User: The target is peroxisome assembly protein 12 from Diploscapter pachys.

Target sequence: MGNTILKKNALWTPPPAPHKLLSEAEVLSLDTYKCPLCLKRRVNDTVLSVSGYVFCFNCIDTHVKRYNACPVTGLASNNQQLIRLYIQ

Starting binder: SEEMRYYTFLAFVNLLRYLLKKMGGKDIIVKDPKEIVKDFSDEEIEIMLSNMKDVAQGKLSEEKKNKLREIFRKHPEYKELVELAESVLDRLNQ

Reply: Every verdict on binding here is computed from predicted structures, and nothing is measured.

User: What happens with isoleucine in place of Arg17, in the binder's first helix?

Reply: The starting binder has no reliable placement on the target, so Arg17 has no assignable partners. Predicted binding is about the same with isoleucine. The placement stays uncertain, and the starting design remains the parent, the best so far.

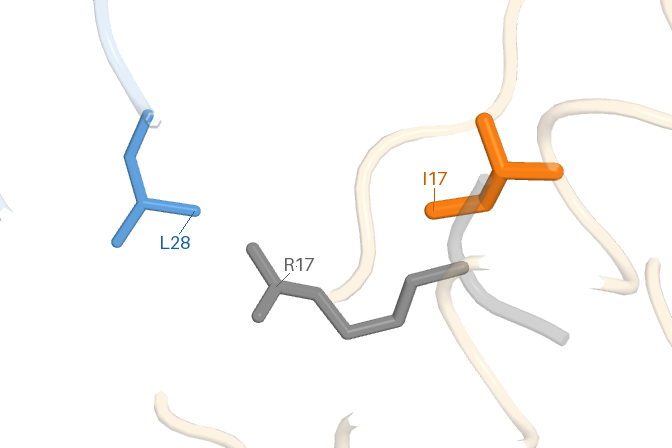
Isoleucine in place of Arg17 near the target's Leu28, with the old side chain gray, the new one orange and target residues blue. Only one of the repeated predictions is pictured each time, with dashes for its possible hydrogen bonds; the description keeps to bonds found in a majority of the models.

User: And isoleucine in place of Thr8, in the same helix?

Reply: Thr8 has no known partners either. This variant is a poorer predicted binder and is dropped. Neither model settles on the target, so contacts cannot say why.

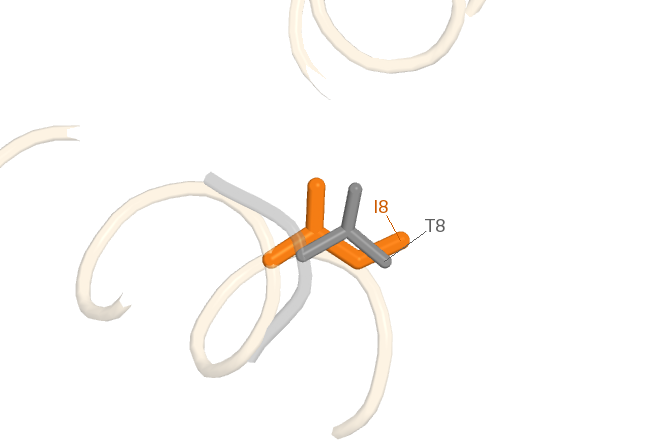
Isoleucine in place of Thr8, with no target residue close enough to draw.

User: What about alanine in place of Met52, in the third helix?

Reply: What Met52 touches is likewise unclear. Alanine makes a poorer predicted binder. It removes a long, nonpolar side chain, but with the placement still unresolved, the loss cannot be tied to the interface.

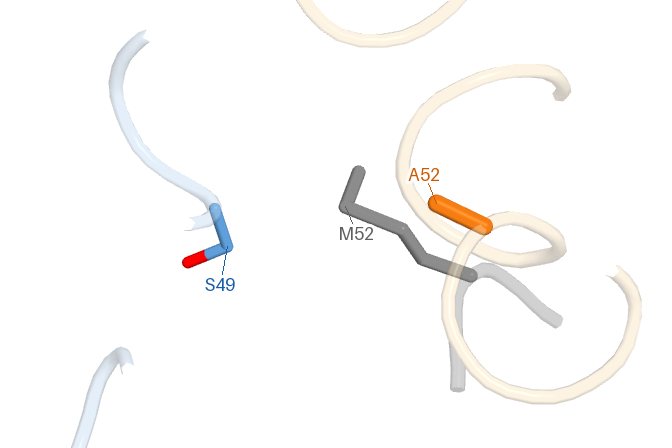
Alanine in place of Met52, near the target's Ser49.

User: Back in the first helix, how does tyrosine in place of Leu15 do?

Reply: Leu15 also lacks dependable contacts. The result is again a poorer predicted binder, with no trustworthy arrangement to explain it, and the parent is unchanged.

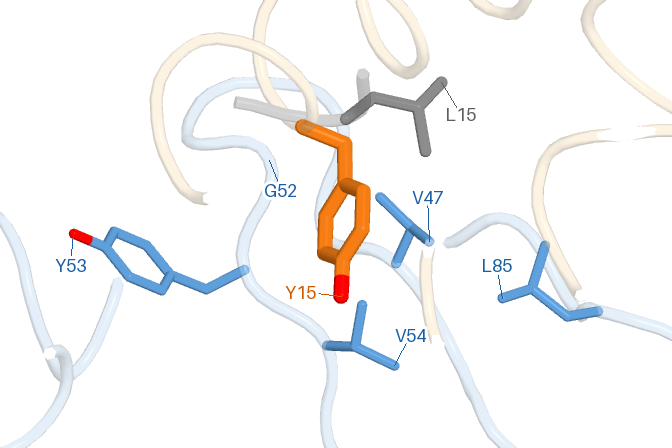
Tyrosine in place of Leu15, with the target's Val47, Tyr53, Val54 and Leu85.

User: What does phenylalanine in place of Tyr18 do?

Reply: Tyr18, in the first helix, has no established partners. The variant is a better predicted binder and becomes the parent. It now takes a definite position, with Phe18 resting against the target's Arg42, Val54 and Leu85. Only a hydroxyl has gone, which suggests that a plain ring suits this surface of aliphatic side chains and the arginine's stem.

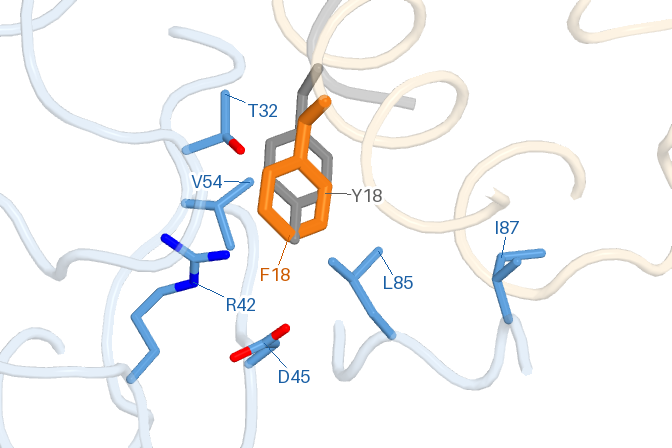
Phenylalanine in place of Tyr18, with target residues including Arg42, Asp45, Val54 and Leu85.

User: And asparagine in place of Ala11?

Reply: Ala11, in the first helix, sits against Ser51 in a target loop. Asparagine gives a much poorer predicted binder, and the definite placement disappears. The helix probably approaches the loop too closely to admit a larger, polar side chain, so alanine stays.

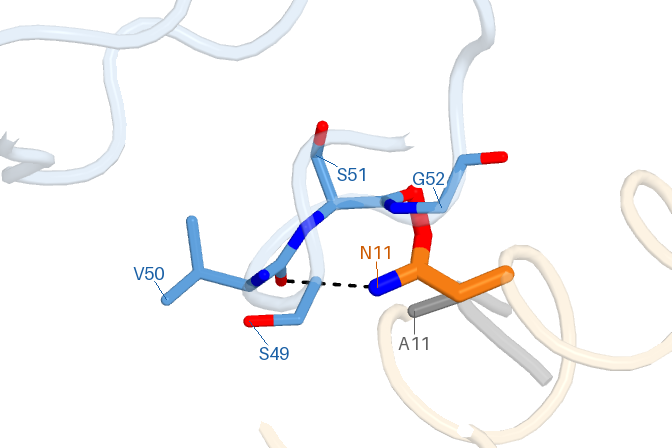
Asparagine in place of Ala11, beside the target's Ser49 through Gly52.

User: What about isoleucine in place of Pro33, in the second helix?

Reply: Pro33 makes no consistent contact with the target. This variant is a far better predicted binder and takes over as parent. Ile33 stays off the target too, and the binder's Lys22 loses its contact with the target's Ile87, so contacts do not explain the gain. Replacing proline might alter how the helix forms or sits within the binder.

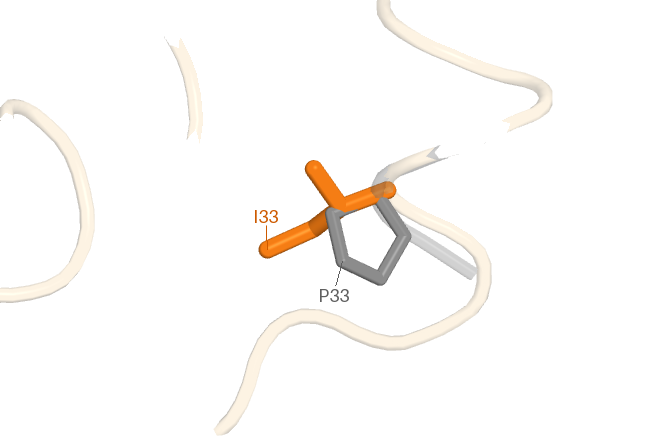
Isoleucine in place of Pro33, with the old binder laid onto the new pose and no target residue close enough to draw.

User: How does valine in place of Phe18 fare?

Reply: In this parent, the ring lies against the target's Thr32, Arg42, Val54 and Leu85. Valine makes a poorer predicted binder and is not kept. It reaches only Val54, and the binder's Asn14 and Gln57 lose hydrogen bonds to the target's backbone, although its Lys22 gains contacts. Valine seems too small to cover the patch.

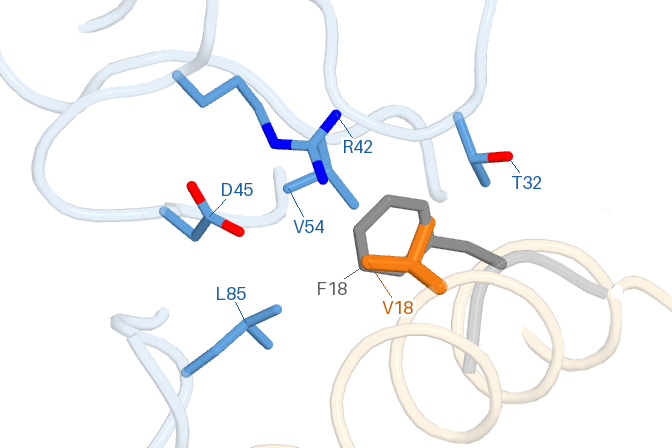
Valine in place of Phe18, with the target's Thr32, Arg42, Asp45, Val54 and Leu85.

User: And glutamate in place of Phe18?

Reply: Giving up the same ring contacts for glutamate yields a much poorer predicted binder. Glu18 touches the target's Val54 and forms a salt bridge with Arg42, but lies near the negative Asp45. The binder's Gln57 also loses its hold on the target's Ile83 and Arg84. Repulsion and lost packing probably outweigh the bridge.

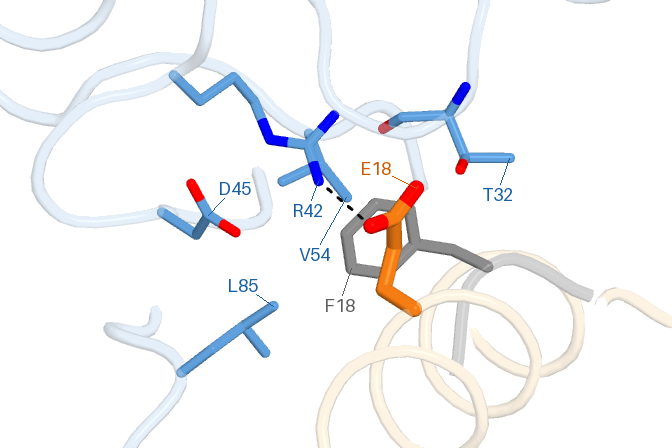
Glutamate in place of Phe18, with the target's Thr32, Arg42, Asp45, Val54 and Leu85.

User: What happens with lysine in place of Leu10?

Reply: Leu10, in the first helix, only grazes the target's Glu24 and Ser51. With lysine the design is a far better predicted binder, and it becomes the parent. Lys10 forms a salt bridge with Glu24, and the binder's Ala56 gains a backbone-to-backbone hydrogen bond with the target's Tyr86. A positive charge likely makes use of an acidic neighbor that leucine could not.

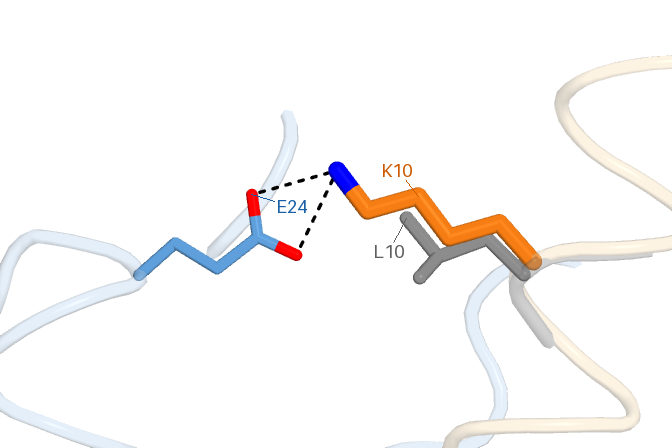
Lysine in place of Leu10, beside the target's Glu24.

User: And phenylalanine in place of Gln57, in the third helix?

Reply: Gln57 leans on the target's Ile83 and Tyr86 and hydrogen-bonds to the backbone of Arg84. The change produces a poorer predicted binder, so glutamine stays. Phe57 retains only Tyr86, and the binder's Ala56 loses its backbone bond. This stretch of target appears to need a hydrogen-bonding partner, which the ring cannot be.

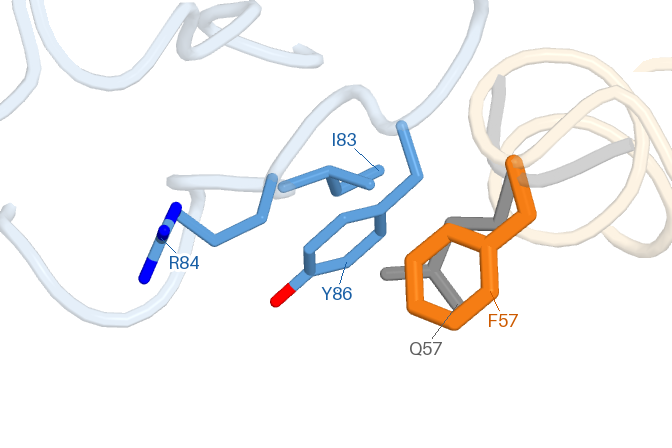
Phenylalanine in place of Gln57, with the target's Ile83, Arg84 and Tyr86.

User: What about tryptophan in place of Tyr7?

Reply: Tyr7, early in the first helix, rests on the target's Leu75. The variant is neither a better nor a poorer predicted binder to any clear degree, and the parent stands. Trp7 keeps Leu75 and also reaches the target's Ser51 and Thr73, but the wider contact apparently adds little.

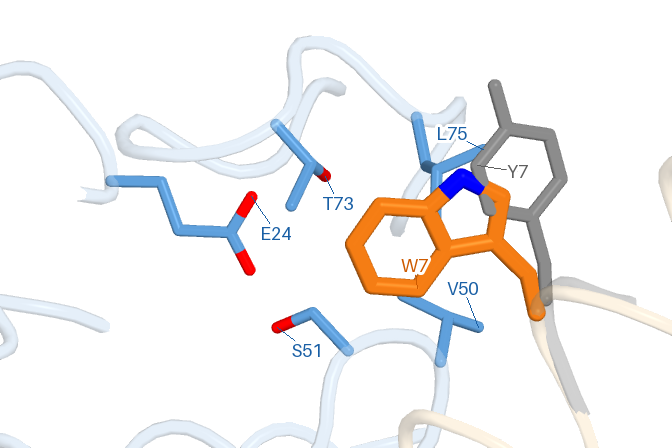
Tryptophan in place of Tyr7, with target residues including Ser51, Thr73 and Leu75.

User: How does leucine in place of Ala56 do?

Reply: Ala56, in the third helix, bonds through its backbone to that of the target's Tyr86. A much poorer predicted binder results. Leu56 meets the target's Val47, Ile83 and Leu85, and the binder's Lys22 also reaches Leu85, but the backbone bond is gone. The added bulk may hold the two backbones apart, so alanine is retained.

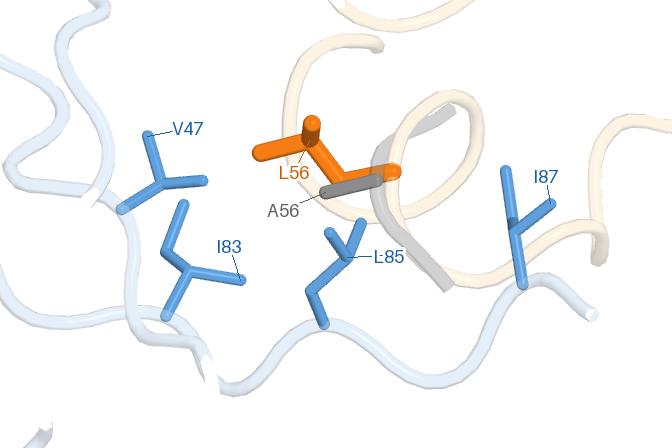
Leucine in place of Ala56, with the target's Val47, Ile83, Leu85 and Ile87.

User: And threonine in place of Lys21?

Reply: Lys21, in the first helix, just brushes the target's Leu28 and Thr32. Threonine leaves a poorer predicted binder and is discarded. It skims only Thr32. Elsewhere in the binder, Lys22 picks up the target's Gln88, while Phe18 loses Thr32 and Ala56 loses its backbone bond. The cost may come from a shift in how the whole binder sits.

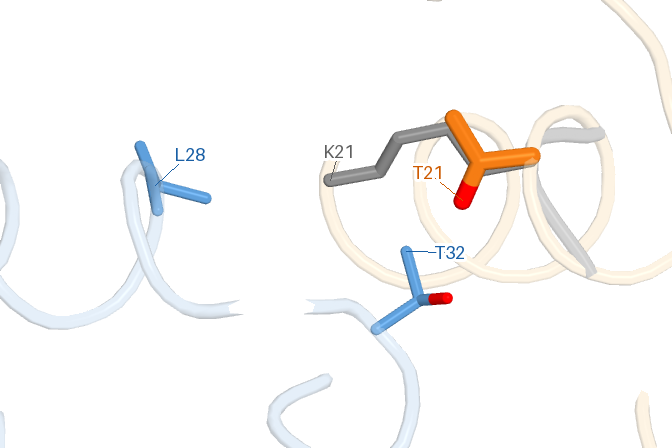
Threonine in place of Lys21, near the target's Leu28 and Thr32.

User: What does aspartate in place of Phe18 do?

Reply: The ring still covers the target's Thr32, Arg42, Val54 and Leu85. This variant is a poorer predicted binder than the parent. Like glutamate, Asp18 touches Val54 and pairs with Arg42 while sitting close to Asp45. Other first-helix residues gain contacts, but the binder's Leu19 loses the target's Ile87, and Gln57 loses Arg84 and Tyr86. Again, a charge seems a poor substitute for the ring.

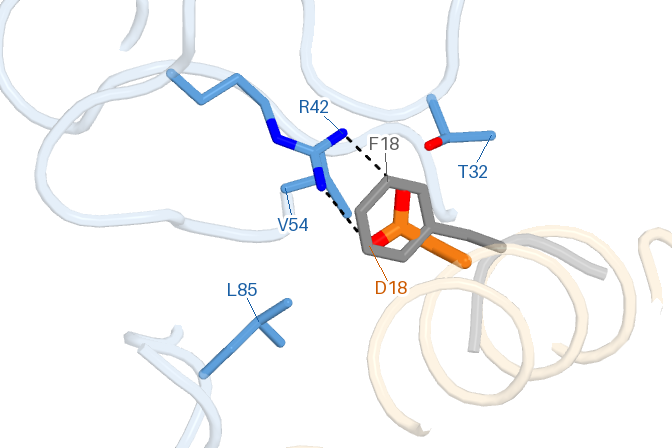
Aspartate in place of Phe18, with the target's Thr32, Arg42, Val54 and Leu85.

User: And phenylalanine in place of Tyr7?

Reply: Tyr7's partner is the target's Leu75. Predicted binding is essentially unchanged, so tyrosine stays. Phe7 makes the same contact, suggesting that the hydroxyl matters little here and that any of the rings tried will serve.

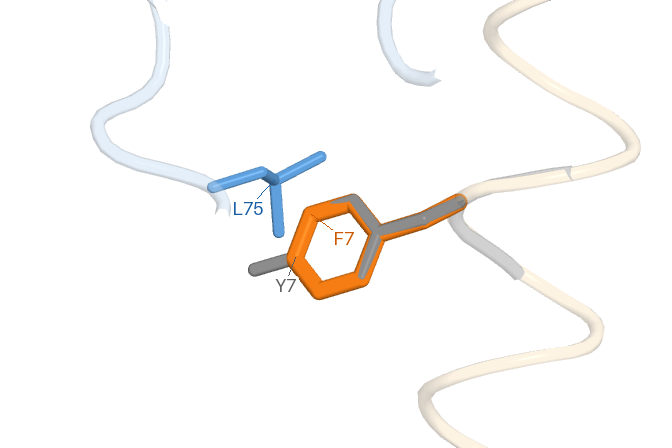
Phenylalanine in place of Tyr7, beside the target's Leu75.

User: What about tyrosine in place of Phe18, restoring the starting residue?

Reply: Phe18 has the same partners, from Thr32 to Leu85. Tyrosine makes a far poorer predicted binder, even though it keeps them all and adds hydrogen bonds to the target's Arg42 and Asp45. The contacts alone do not explain this. Perhaps those bonds fail to repay the cost of taking the hydroxyl out of water.

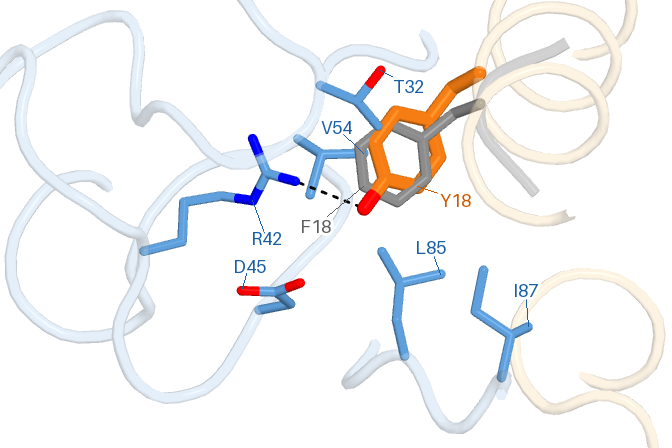
Tyrosine in place of Phe18, with target residues including Arg42, Asp45, Val54 and Leu85.

User: And leucine in place of Phe18?

Reply: Trading that ring and its contacts for leucine gives a much poorer predicted binder, with no reliable placement left. Being nonpolar is apparently not enough. Taken together, the variants here suggest a need for a broad, flat side chain without a polar tip.

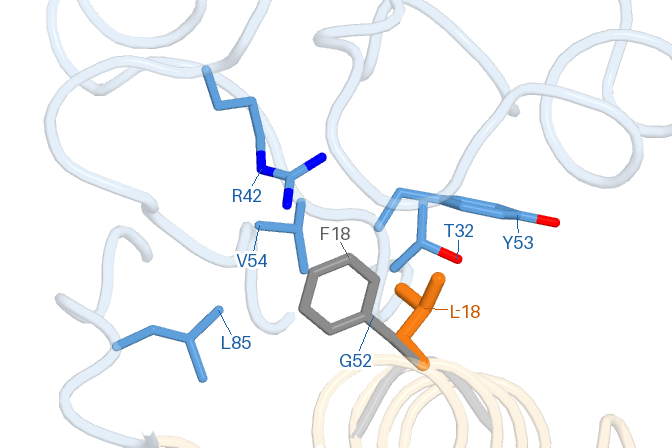
Leucine in place of Phe18, with the variant laid onto the earlier design's pose beside the target's Thr32, Arg42, Val54 and Leu85.

User: Which design comes out best overall?

Reply: The best carries lysine in place of Leu10, phenylalanine in place of Tyr18 and isoleucine in place of Pro33. It is a far better predicted binder than the start, with a confidently modelled interface.

Final sequence: SEEMRYYTFKAFVNLLRFLLKKMGGKDIIVKDIKEIVKDFSDEEIEIMLSNMKDVAQGKLSEEKKNKLREIFRKHPEYKELVELAESVLDRLNQ

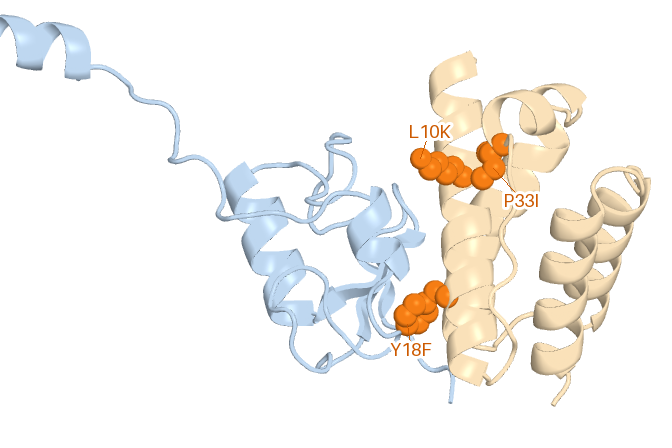
The whole final complex, with the target pale blue, the binder pale orange and the side chains that differ from the start as orange spheres.

User: What does this target want from a binder?

Reply: The predictions favor an interface carried by the first and third helices. On the first, they favor phenylalanine at 18 over the target's Thr32, Arg42, Val54 and Leu85, lysine at 10 opposite Glu24, and small alanine at 11 against Ser51. Position 7 accepts any aromatic ring tried against Leu75. In the final model, the binder's Asn14 also bonds to the target's Ser51 backbone, Leu19 and Met23 meet Ile87, and Lys22 pairs with Asp45, though close to the positive Arg42.

On the third helix, they favor alanine at 56 and glutamine at 57, bonding to the target's backbone at Tyr86 and Arg84, with the binder's Met52 against Ser49 and Lys53 against Ile83. Away from the interface, they prefer isoleucine to proline at 33.

They argue against larger residues at 11 or 56, phenylalanine at 57, threonine at 21, and acidic, aliphatic or hydroxyl-bearing replacements at 18. Extra contacts alone do not assure better predicted binding, especially when backbone hydrogen bonds are lost in exchange.